Biochemist: The target is a plasmid stabilization system protein from Actinomycetes: MSCEIELRPAALRALKRVDRQDQPRIQGAIALLAADPRPPGAKALQGCDALRIRVGDYRTIYTVQDNRLLVIVVTLGHRREVDR

The starting antibody Fv, numbered sequentially along each chain, is: VH: EVQLVESGGGLVQPKGSLKLSCAASGFTFSKYYMNWVRQAPGKGLEWVARIESKSDNYVTYYADSVKDRFTISRDDSQSMLYLQMNNLKTEDTAMYYCVRSPRPYWGQGTSVTVSS VL: DIQMTQSPASLSASVGETVTITCRASGNIFNSLAWFQQKQGKSPQLLVYNANNLADGVPSRFSGSGSGTQYSLKINSLQPEDFGSYYCQHNVVLPPTFGGGTKLEIK

The predicted pose of the binder on its target:
Amino acid sequence: MSCEIELRPAALRALKRVDRQDQPRIQGAIALLAADPRPPGAKALQGCDALRIRVGDYRTIYTVQDNRLLVIVVTLGHRREVDR
Amino acid sequence: EVQLVESGGGLVQPKGSLKLSCAASGFTFSKYYMNWVRQAPGKGLEWVARIESKSDNYVTYYADSVKDRFTISRDDSQSMLYLQMNNLKTEDTAMYYCVRSPRPYWGQGTSVTVSS
Amino acid sequence: DIQMTQSPASLSASVGETVTITCRASGNIFNSLAWFQQKQGKSPQLLVYNANNLADGVPSRFSGSGSGTQYSLKINSLQPEDFGSYYCQHNVVLPPTFGGGTKLEIK
Repeated sequence: MSCEIELRPAALRALKRVDRQDQPRIQGAIALLAADPRPPGAKALQGCDALRIRVGDYRTIYTVQDNRLLVIVVTLGHRREVDR
Repeated sequence: EVQLVESGGGLVQPKGSLKLSCAASGFTFSKYYMNWVRQAPGKGLEWVARIESKSDNYVTYYADSVKDRFTISRDDSQSMLYLQMNNLKTEDTAMYYCVRSPRPYWGQGTSVTVSS
Repeated sequence: DIQMTQSPASLSASVGETVTITCRASGNIFNSLAWFQQKQGKSPQLLVYNANNLADGVPSRFSGSGSGTQYSLKINSLQPEDFGSYYCQHNVVLPPTFGGGTKLEIK
């Protein structure tokens, strides 16, 4: 079962602002969500249907829509900047 | 089997209006995003508009080339997708396809010709 | 917007040959790339989704590969019915965009 991946505008903008040497690792982690949308490091966020994964100093916030096989990346940011 | 059947195309003069329809069957229509994609004669493919599901509050998105002139809508009870096209221009001449997403399936298309 | 650069624009090959069509995205599309086949006078049909998954009913001589910004469609042992146009598309951000297409002519 393989999900398609969509990035919301905030996530795309945030990814462009990530340090260039960190971008491939974050991008790779996002791409892997297609095949495994709930990897071992994923944690549910309090008070909403979102999940997060952590890669280095960055956190990626996303949702999984199992009924249409879609992962939506909502935002990402440096761990000091984003605590939802 | 998934089916998408477009209708409503035809010949129309510039600044005119036309409403396209797409009848869907073979899948749970209300769960999917629905799109219009067009192809001008002898040209490539251009995405036109998307309407999301009820759970996404039916949010709509448009290509810049059609924004404020075209309106996408859906009727989940009848499994129908629509495209209201106003203030048509000759560059809107194309085959218009109804397209499901994610996991895309394409209809056969309906032809729109905008000519004086 | 993410632009898709598809090459070649046209290709002639003989039955039995192996051909490769490529798409390059202007930004990472996270393997959310589809390949479509459009035979003359017909609507596009899905061949490959998520870069490397064959759609139902697609012959195994088709394969997709790639990651990040670089993707390919390979057709092994071309058959006469493979004639037509091929398009890649990303659907990772709005607007979803298509490559310019590849017209495959069988000699």

All structures and binding effects here are computed, not measured.

What does heavy-chain p.Arg50Tyr + light-chain p.Val92Asp do?

Structural biologist: Arg50 forms a salt bridge with target Glu6; Val92 rests on target Ile5 and hydrogen-bonds backbone to backbone with Leu7. The modelled interface deteriorates sharply, leaving no reliable pose. Losing a positive charge and adding a negative one near an acidic strand could both contribute.

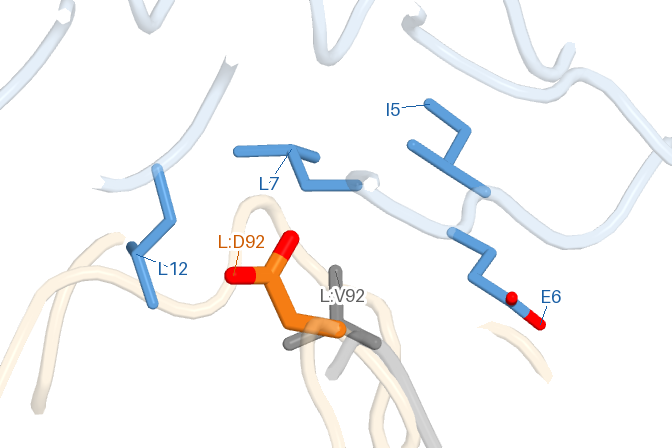
Light-chain p.Val92Asp overlaid on the earlier pose near target Ile5, Glu6 and Leu7, with the old side chain gray, the new orange and the target blue. Throughout, dashed lines are the polar contacts of just the one model drawn; some don't hold up in repeat predictions, and the text doesn't count them.

Biochemist: And light-chain p.Phe30Leu + p.Ser32Tyr?

Structural biologist: Phe30 lies against target Ile5, Leu7, Leu15, Gln27, Ile30 and Ala31, while Ser32 hydrogen-bonds to the target's Ile5 backbone. The pair is expected to hurt badly. No dependable pose emerges; leucine may underfill that greasy patch, or tyrosine may crowd the strand.

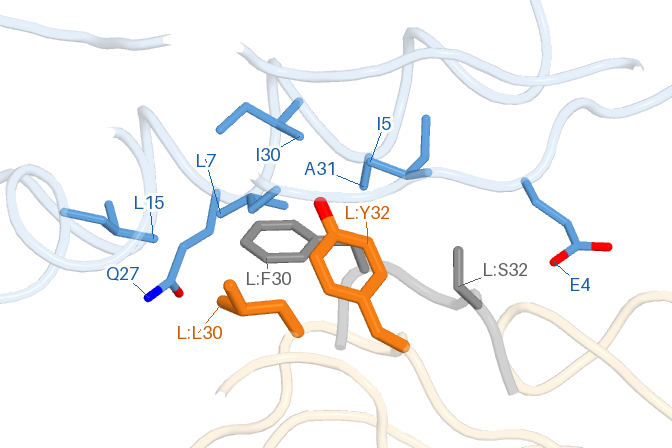
Light-chain p.Phe30Leu + p.Ser32Tyr near target Ile5, Leu7 and Leu15.

Biochemist: What about heavy-chain p.Pro104Ala + light-chain p.Asn28Lys?

Structural biologist: Pro104 grazes target Glu4, and Asn28 both touches and hydrogen-bonds to target Gln27. The modelled interface deteriorates. Lys28 keeps the bond without the packing, and Ala104 makes no lasting contact. Removing proline might also loosen its loop.

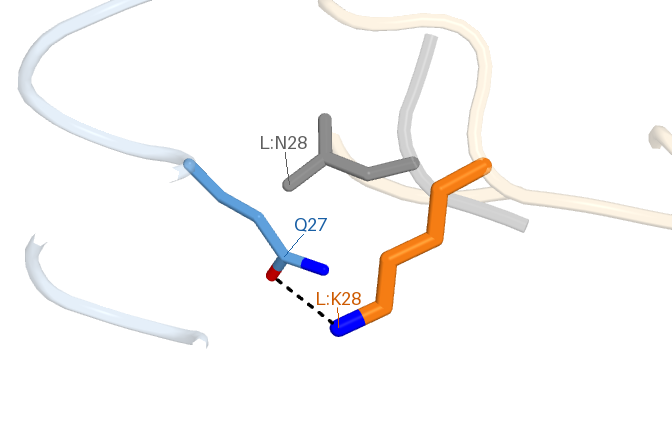
Light-chain p.Asn28Lys beside target Gln27.

Biochemist: How does heavy-chain p.Tyr32Pro + light-chain p.Asn50Tyr fare?

Structural biologist: Tyr32 brushes target Arg68. Asn50 hydrogen-bonds to target Ser2 and Cys3 and leans on Glu4. This mutant is expected to hurt greatly, and its placement is uncertain. Proline could distort its loop, while tyrosine probably cannot reproduce the small amide's bonds.

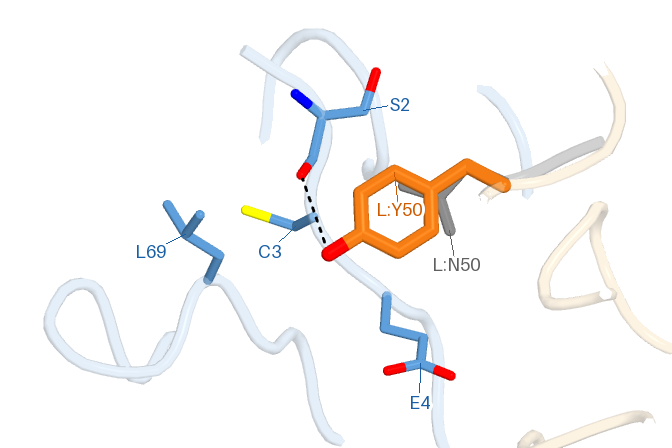
Light-chain p.Asn50Tyr near target Ser2, Cys3 and Glu4.

Biochemist: Take heavy-chain p.Tyr33Phe + light-chain p.Phe30Trp.

Structural biologist: Tyr33 hydrogen-bonds to target Arg68 and contacts both it and Leu70; Phe30 covers the greasy patch. Together the mutations are expected to hurt. Phe33, lacking the hydroxyl, retains only Arg68 packing, and Trp30 reaches just target Leu7, Leu15 and Gln27. Either loss could be responsible.

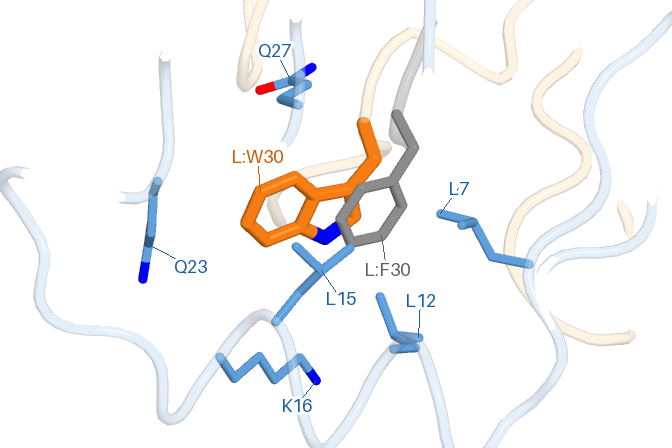
Light-chain p.Phe30Trp near target Leu7, Leu15 and Gln27, with the old binder overlaid on the new pose.

Biochemist: And light-chain p.Asn50Tyr alone?

Structural biologist: That replaces the amide bonded to target Ser2 and Cys3. The modelled interface deteriorates, though less than with heavy-chain p.Tyr32Pro included. Tyrosine touches both target residues without bonding, and heavy-chain Pro102 and Arg103 lose their contacts with target Glu4. Asparagine seems to keep this strand aligned.

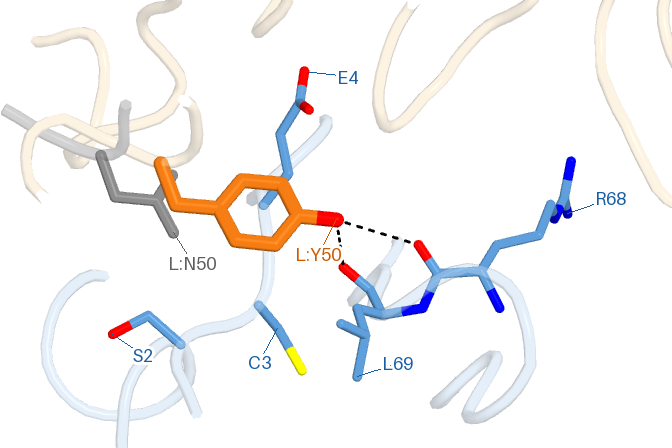
Light-chain p.Asn50Tyr beside target Ser2, Cys3 and Glu4.

Biochemist: What happens with heavy-chain p.Arg50Met?

Structural biologist: Arg50 pairs with target Glu6. Replacing it is expected to hurt severely, with no credible pose. Methionine is long but neutral, so the starting arrangement probably relies on that charge, especially with heavy-chain Glu52 also close to Glu6.

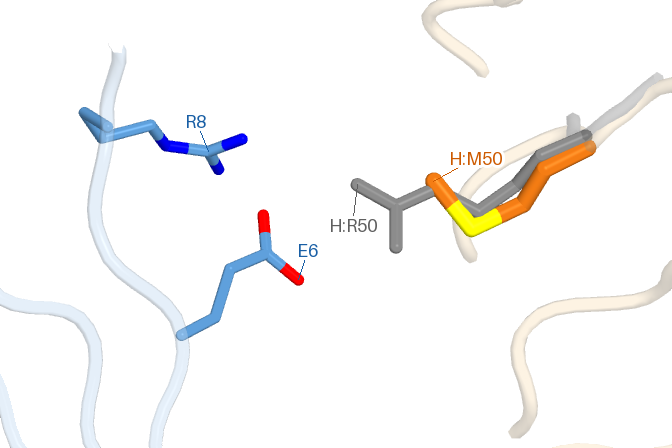
Heavy-chain p.Arg50Met overlaid on the earlier pose near target Glu6 and Arg8.

Biochemist: How about light-chain p.Val92Leu + p.Val93Ala?

Structural biologist: Val92 contacts target Ile5 and the Leu7 backbone, and Val93 sits on target Leu12. Here the modelled interface deteriorates. Leu92 touches Leu7 and Leu12 but loses the backbone bond, while Ala93 hardly reaches Leu12. Redistributing the bulk may pull this loop off the strand.

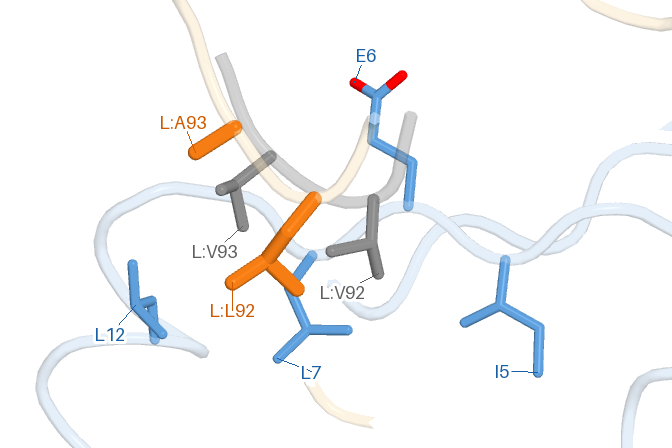
Light-chain p.Val92Leu + p.Val93Ala near target Ile5, Leu7 and Leu12.

Biochemist: Consider heavy-chain p.Arg103His + light-chain p.Asn31Leu.

Structural biologist: Arg103 touches target Leu69 and bonds through its backbone to target Glu4; Asn31 has no stable contact. The modelled interface improves, making this the working design. His103 keeps those interactions, packs against target Met1, Cys3 and Glu4, and hydrogen-bonds to the backbones of Glu4 and Leu69. Leu31 skims target Gln27 and Ala31. A compact polar ring bridging two strands plausibly helps, although neither mutation is isolated. Heavy-chain Arg50 loses its salt bridge, so that pairing appears dispensable in this arrangement.

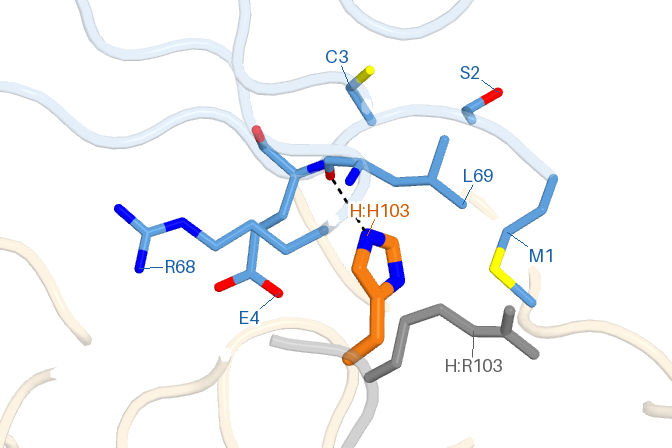
Heavy-chain p.Arg103His among target Met1, Cys3, Glu4 and Leu69.

Biochemist: From there, light-chain p.Phe30Glu?

Structural biologist: Phe30 now contacts target Leu7, Leu12, Leu15, Lys16 and Gln27. The mutation is expected to hurt greatly, and no trustworthy pose remains. Burying a carboxylate among leucines likely costs more than the nearby lysine could repay.

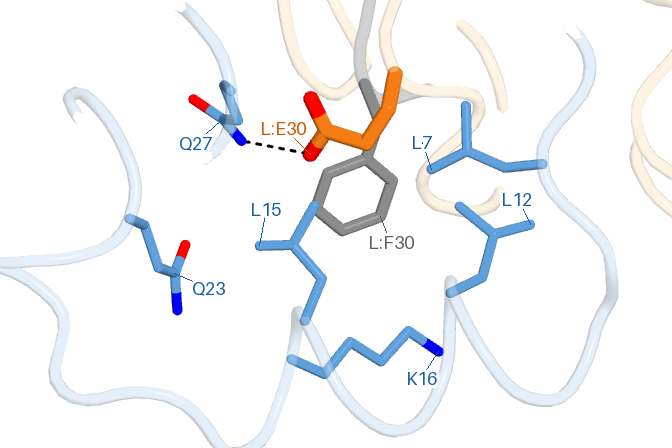
Light-chain p.Phe30Glu near target Leu7, Leu12, Leu15 and Lys16.

Biochemist: And heavy-chain p.Tyr33Gln + p.His103Met?

Structural biologist: Tyr33 now hydrogen-bonds to target Glu6 and touches Arg68, while His103 links target Glu4 and Leu69. The modelled interface deteriorates drastically, without a convincing pose. Both rings are gone, and methionine cannot replace histidine's side-chain bonds; either could explain it.

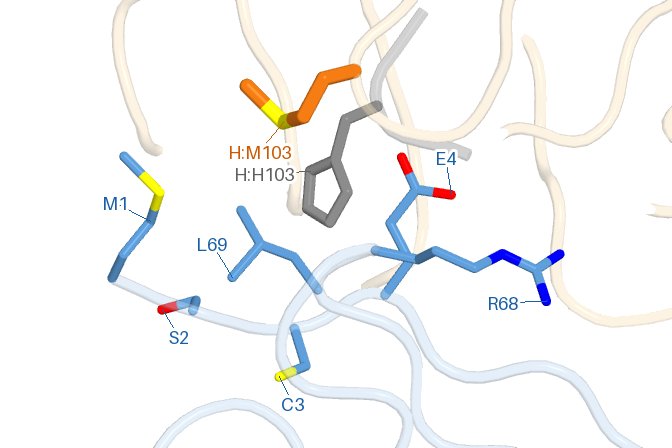
Heavy-chain p.His103Met near target Glu4 and Leu69.

Biochemist: What of heavy-chain p.Tyr33Trp + light-chain p.Leu31Tyr?

Structural biologist: Tyr33 bonds to target Glu6, and Leu31 lightly touches target Gln27 and Ala31. This combination is expected to hurt substantially. Trp33 spreads across target Glu6, Arg68, Leu70 and Ile72, and Tyr31 presses on Gln27 and Ala31. However, position 33's hydrogen bond disappears, as does heavy-chain His103's bond to the target's Glu4 backbone. The extra bulk may displace better interactions.

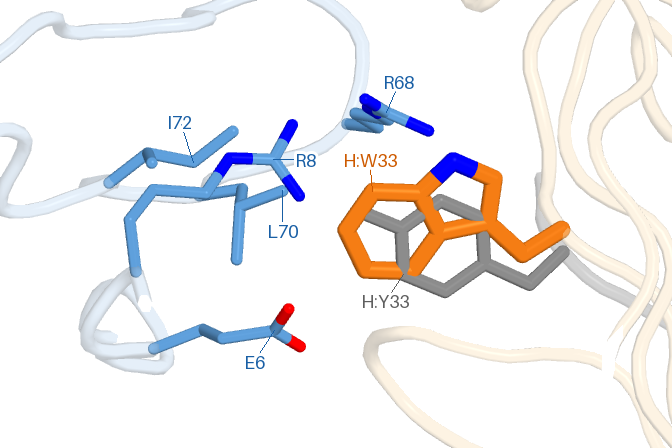
Heavy-chain p.Tyr33Trp against target Glu6, Arg68, Leu70 and Ile72.

Biochemist: How does light-chain p.Phe30Met + p.Asn50Leu compare?

Structural biologist: Phe30 covers the target's leucines; Asn50 now bonds to the backbones of target Cys3 and Ile5. The modelled interface deteriorates markedly. Met30 gives up target Leu12 and Lys16 while gaining Ile30, and Leu50 merely touches target Ser2 and Ala34. Hydrophobic contact seems a poor substitute for those backbone bonds, though both mutations may matter.

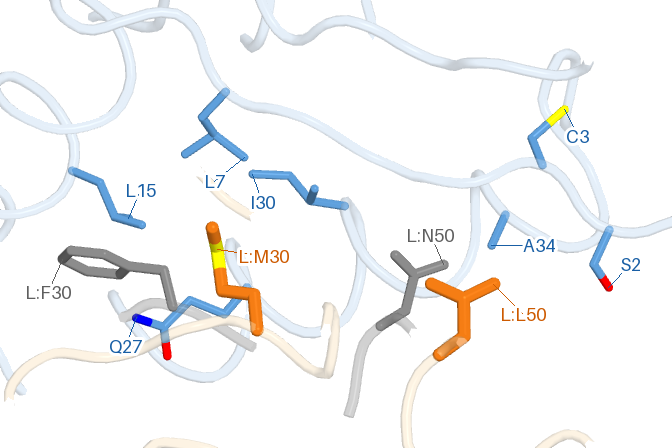
Light-chain p.Phe30Met + p.Asn50Leu near target Ser2, Leu7, Leu15 and Ala34.

Biochemist: What about light-chain p.Tyr49Phe?

Structural biologist: This framework tyrosine rests on target Ser2 and Glu4 and hydrogen-bonds to Ser2's backbone. Removing its hydroxyl is expected to help, and the mutant becomes the working design. Phe49 keeps the packing without the bond, and heavy-chain Asp56 loses a salt bridge to target Arg68. These contacts don't explain the gain.

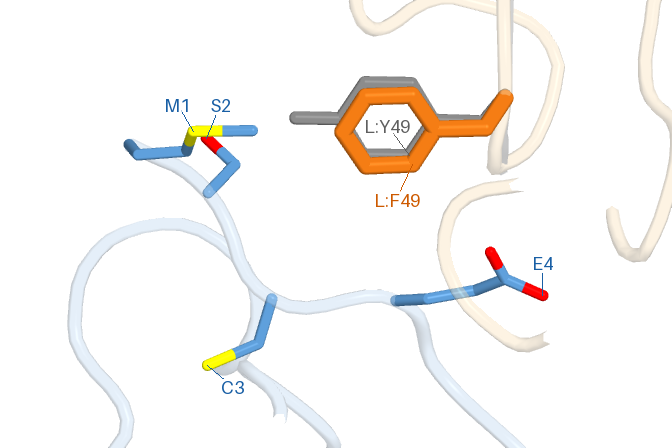
Light-chain p.Tyr49Phe beside target Ser2 and Glu4.

Biochemist: And light-chain p.Leu31Gly?

Structural biologist: Leu31 only grazes target Gln27 and Ala31. The modelled interface deteriorates steeply. Glycine makes no persistent contact, and heavy-chain Tyr33 and His103 lose bonds to target Glu6 and Glu4, respectively. Perhaps a more flexible loop lets the whole antibody shift.

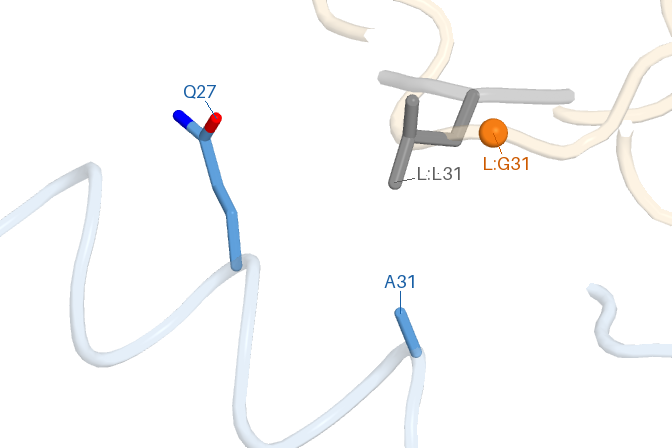
Light-chain p.Leu31Gly near target Gln27 and Ala31.

Biochemist: What does heavy-chain p.Lys31Tyr + light-chain p.Asn50Pro give?

Structural biologist: Lys31 touches target Asn67 and bonds through its backbone to Arg68; Asn50 holds the target's Cys3 and Ile5 backbones. These mutations are expected to hurt. Tyr31 preserves lysine's contacts, but Pro50 touches only target Ser2, making its missing hydrogen bonds the likelier cause.

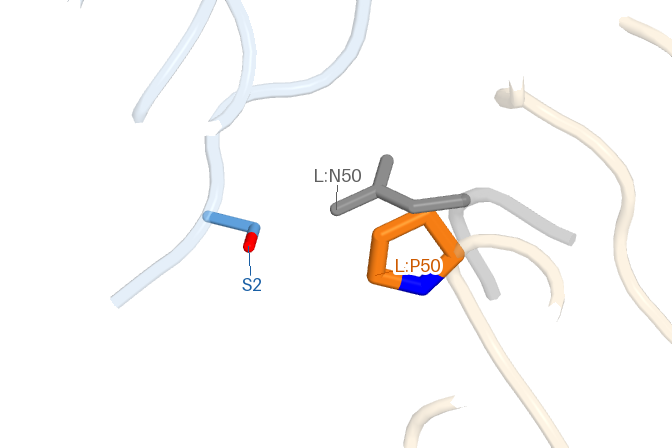
Light-chain p.Asn50Pro near target Ser2, with the old binder overlaid on the new pose.

Biochemist: How about light-chain p.Phe30Trp + p.Asn91Arg?

Structural biologist: Phe30 contacts target Leu7, Leu12, Leu15 and Lys16, and Asn91 scarcely reaches target Glu4. The modelled interface improves, so both enter the working design. Arg91 forms a salt bridge with Glu4, while Trp30 keeps the three leucines and trades Lys16 for target Gln23 and Gln27. Charge pairing and a broader ring may both contribute. Tryptophan appeared earlier in a poorer mutant, so its value may depend on context.

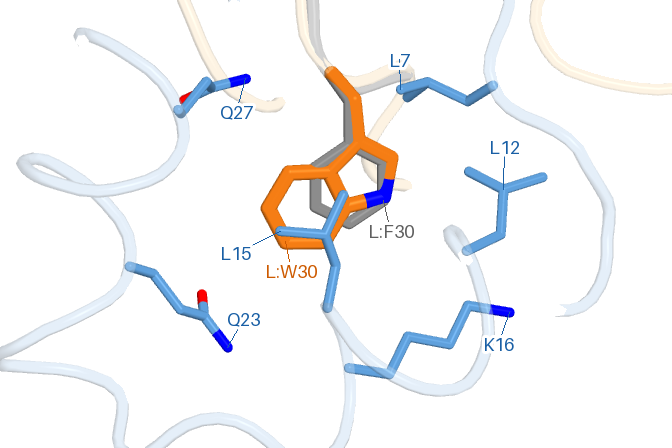
Light-chain p.Phe30Trp against target Leu7, Leu12, Leu15, Gln23 and Gln27.

Biochemist: And heavy-chain p.Ser53Phe + light-chain p.Asn50Tyr?

Structural biologist: Ser53 brushes target Arg68, and Asn50 still bonds to the target's Cys3 and Ile5 backbones. The pair is expected to hurt heavily. Phe53 lies on Arg68, and Tyr50 meets target Ile5, Ile30 and Ala31 without hydrogen bonding. Heavy-chain Asp56 also loses a salt bridge to target Arg8. Again, added packing apparently fails to replace polar anchors.

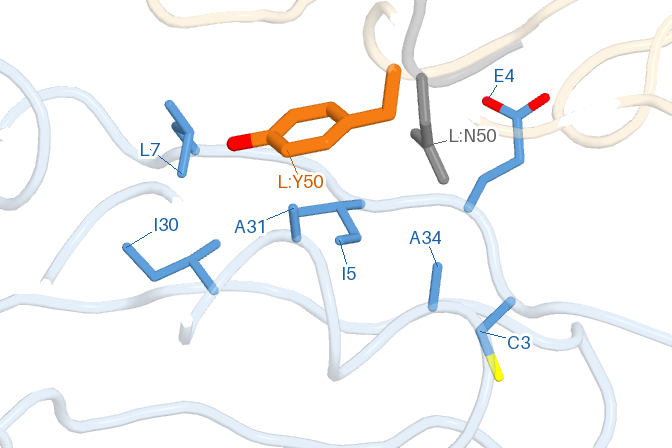
Light-chain p.Asn50Tyr near target Ile5, Ile30 and Ala31.

Biochemist: Which design is best overall?

Structural biologist: The one carrying heavy-chain p.Arg103His and light-chain p.Phe30Trp + p.Asn31Leu + p.Tyr49Phe + p.Asn91Arg. Its interface is confidently modelled and predicted to be far better than the start: VH: EVQLVESGGGLVQPKGSLKLSCAASGFTFSKYYMNWVRQAPGKGLEWVARIESKSDNYVTYYADSVKDRFTISRDDSQSMLYLQMNNLKTEDTAMYYCVRSPHPYWGQGTSVTVSS VL: DIQMTQSPASLSASVGETVTITCRASGNIWLSLAWFQQKQGKSPQLLVFNANNLADGVPSRFSGSGSGTQYSLKINSLQPEDFGSYYCQHRVVLPPTFGGGTKLEIK

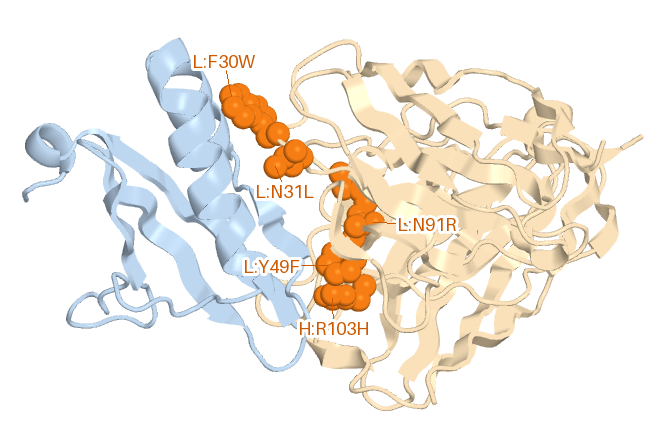
The final complex, with the target pale blue, the binder pale orange and changed side chains as orange spheres.

Biochemist: So what does this target want?

Structural biologist: The predictions favor polar partners along its N-terminal strand. Light-chain Asn50 bonds to the target backbone at Cys3 and Ile5, heavy-chain His103 bridges target Glu4 and Leu69, light-chain Arg91 complements Glu4, and heavy-chain Tyr33 bonds to target Glu6.

They also favor a large aromatic at light-chain 30 over target Leu7, Leu12 and Leu15, supported by light-chain Leu31 and Val92, with light-chain Phe49 against target Ser2 and Glu4.

They argue against acid in the leucine patch, glycine at light-chain 31, and trading the hydrogen bonds of light-chain Asn50 or heavy-chain Tyr33 for packing alone.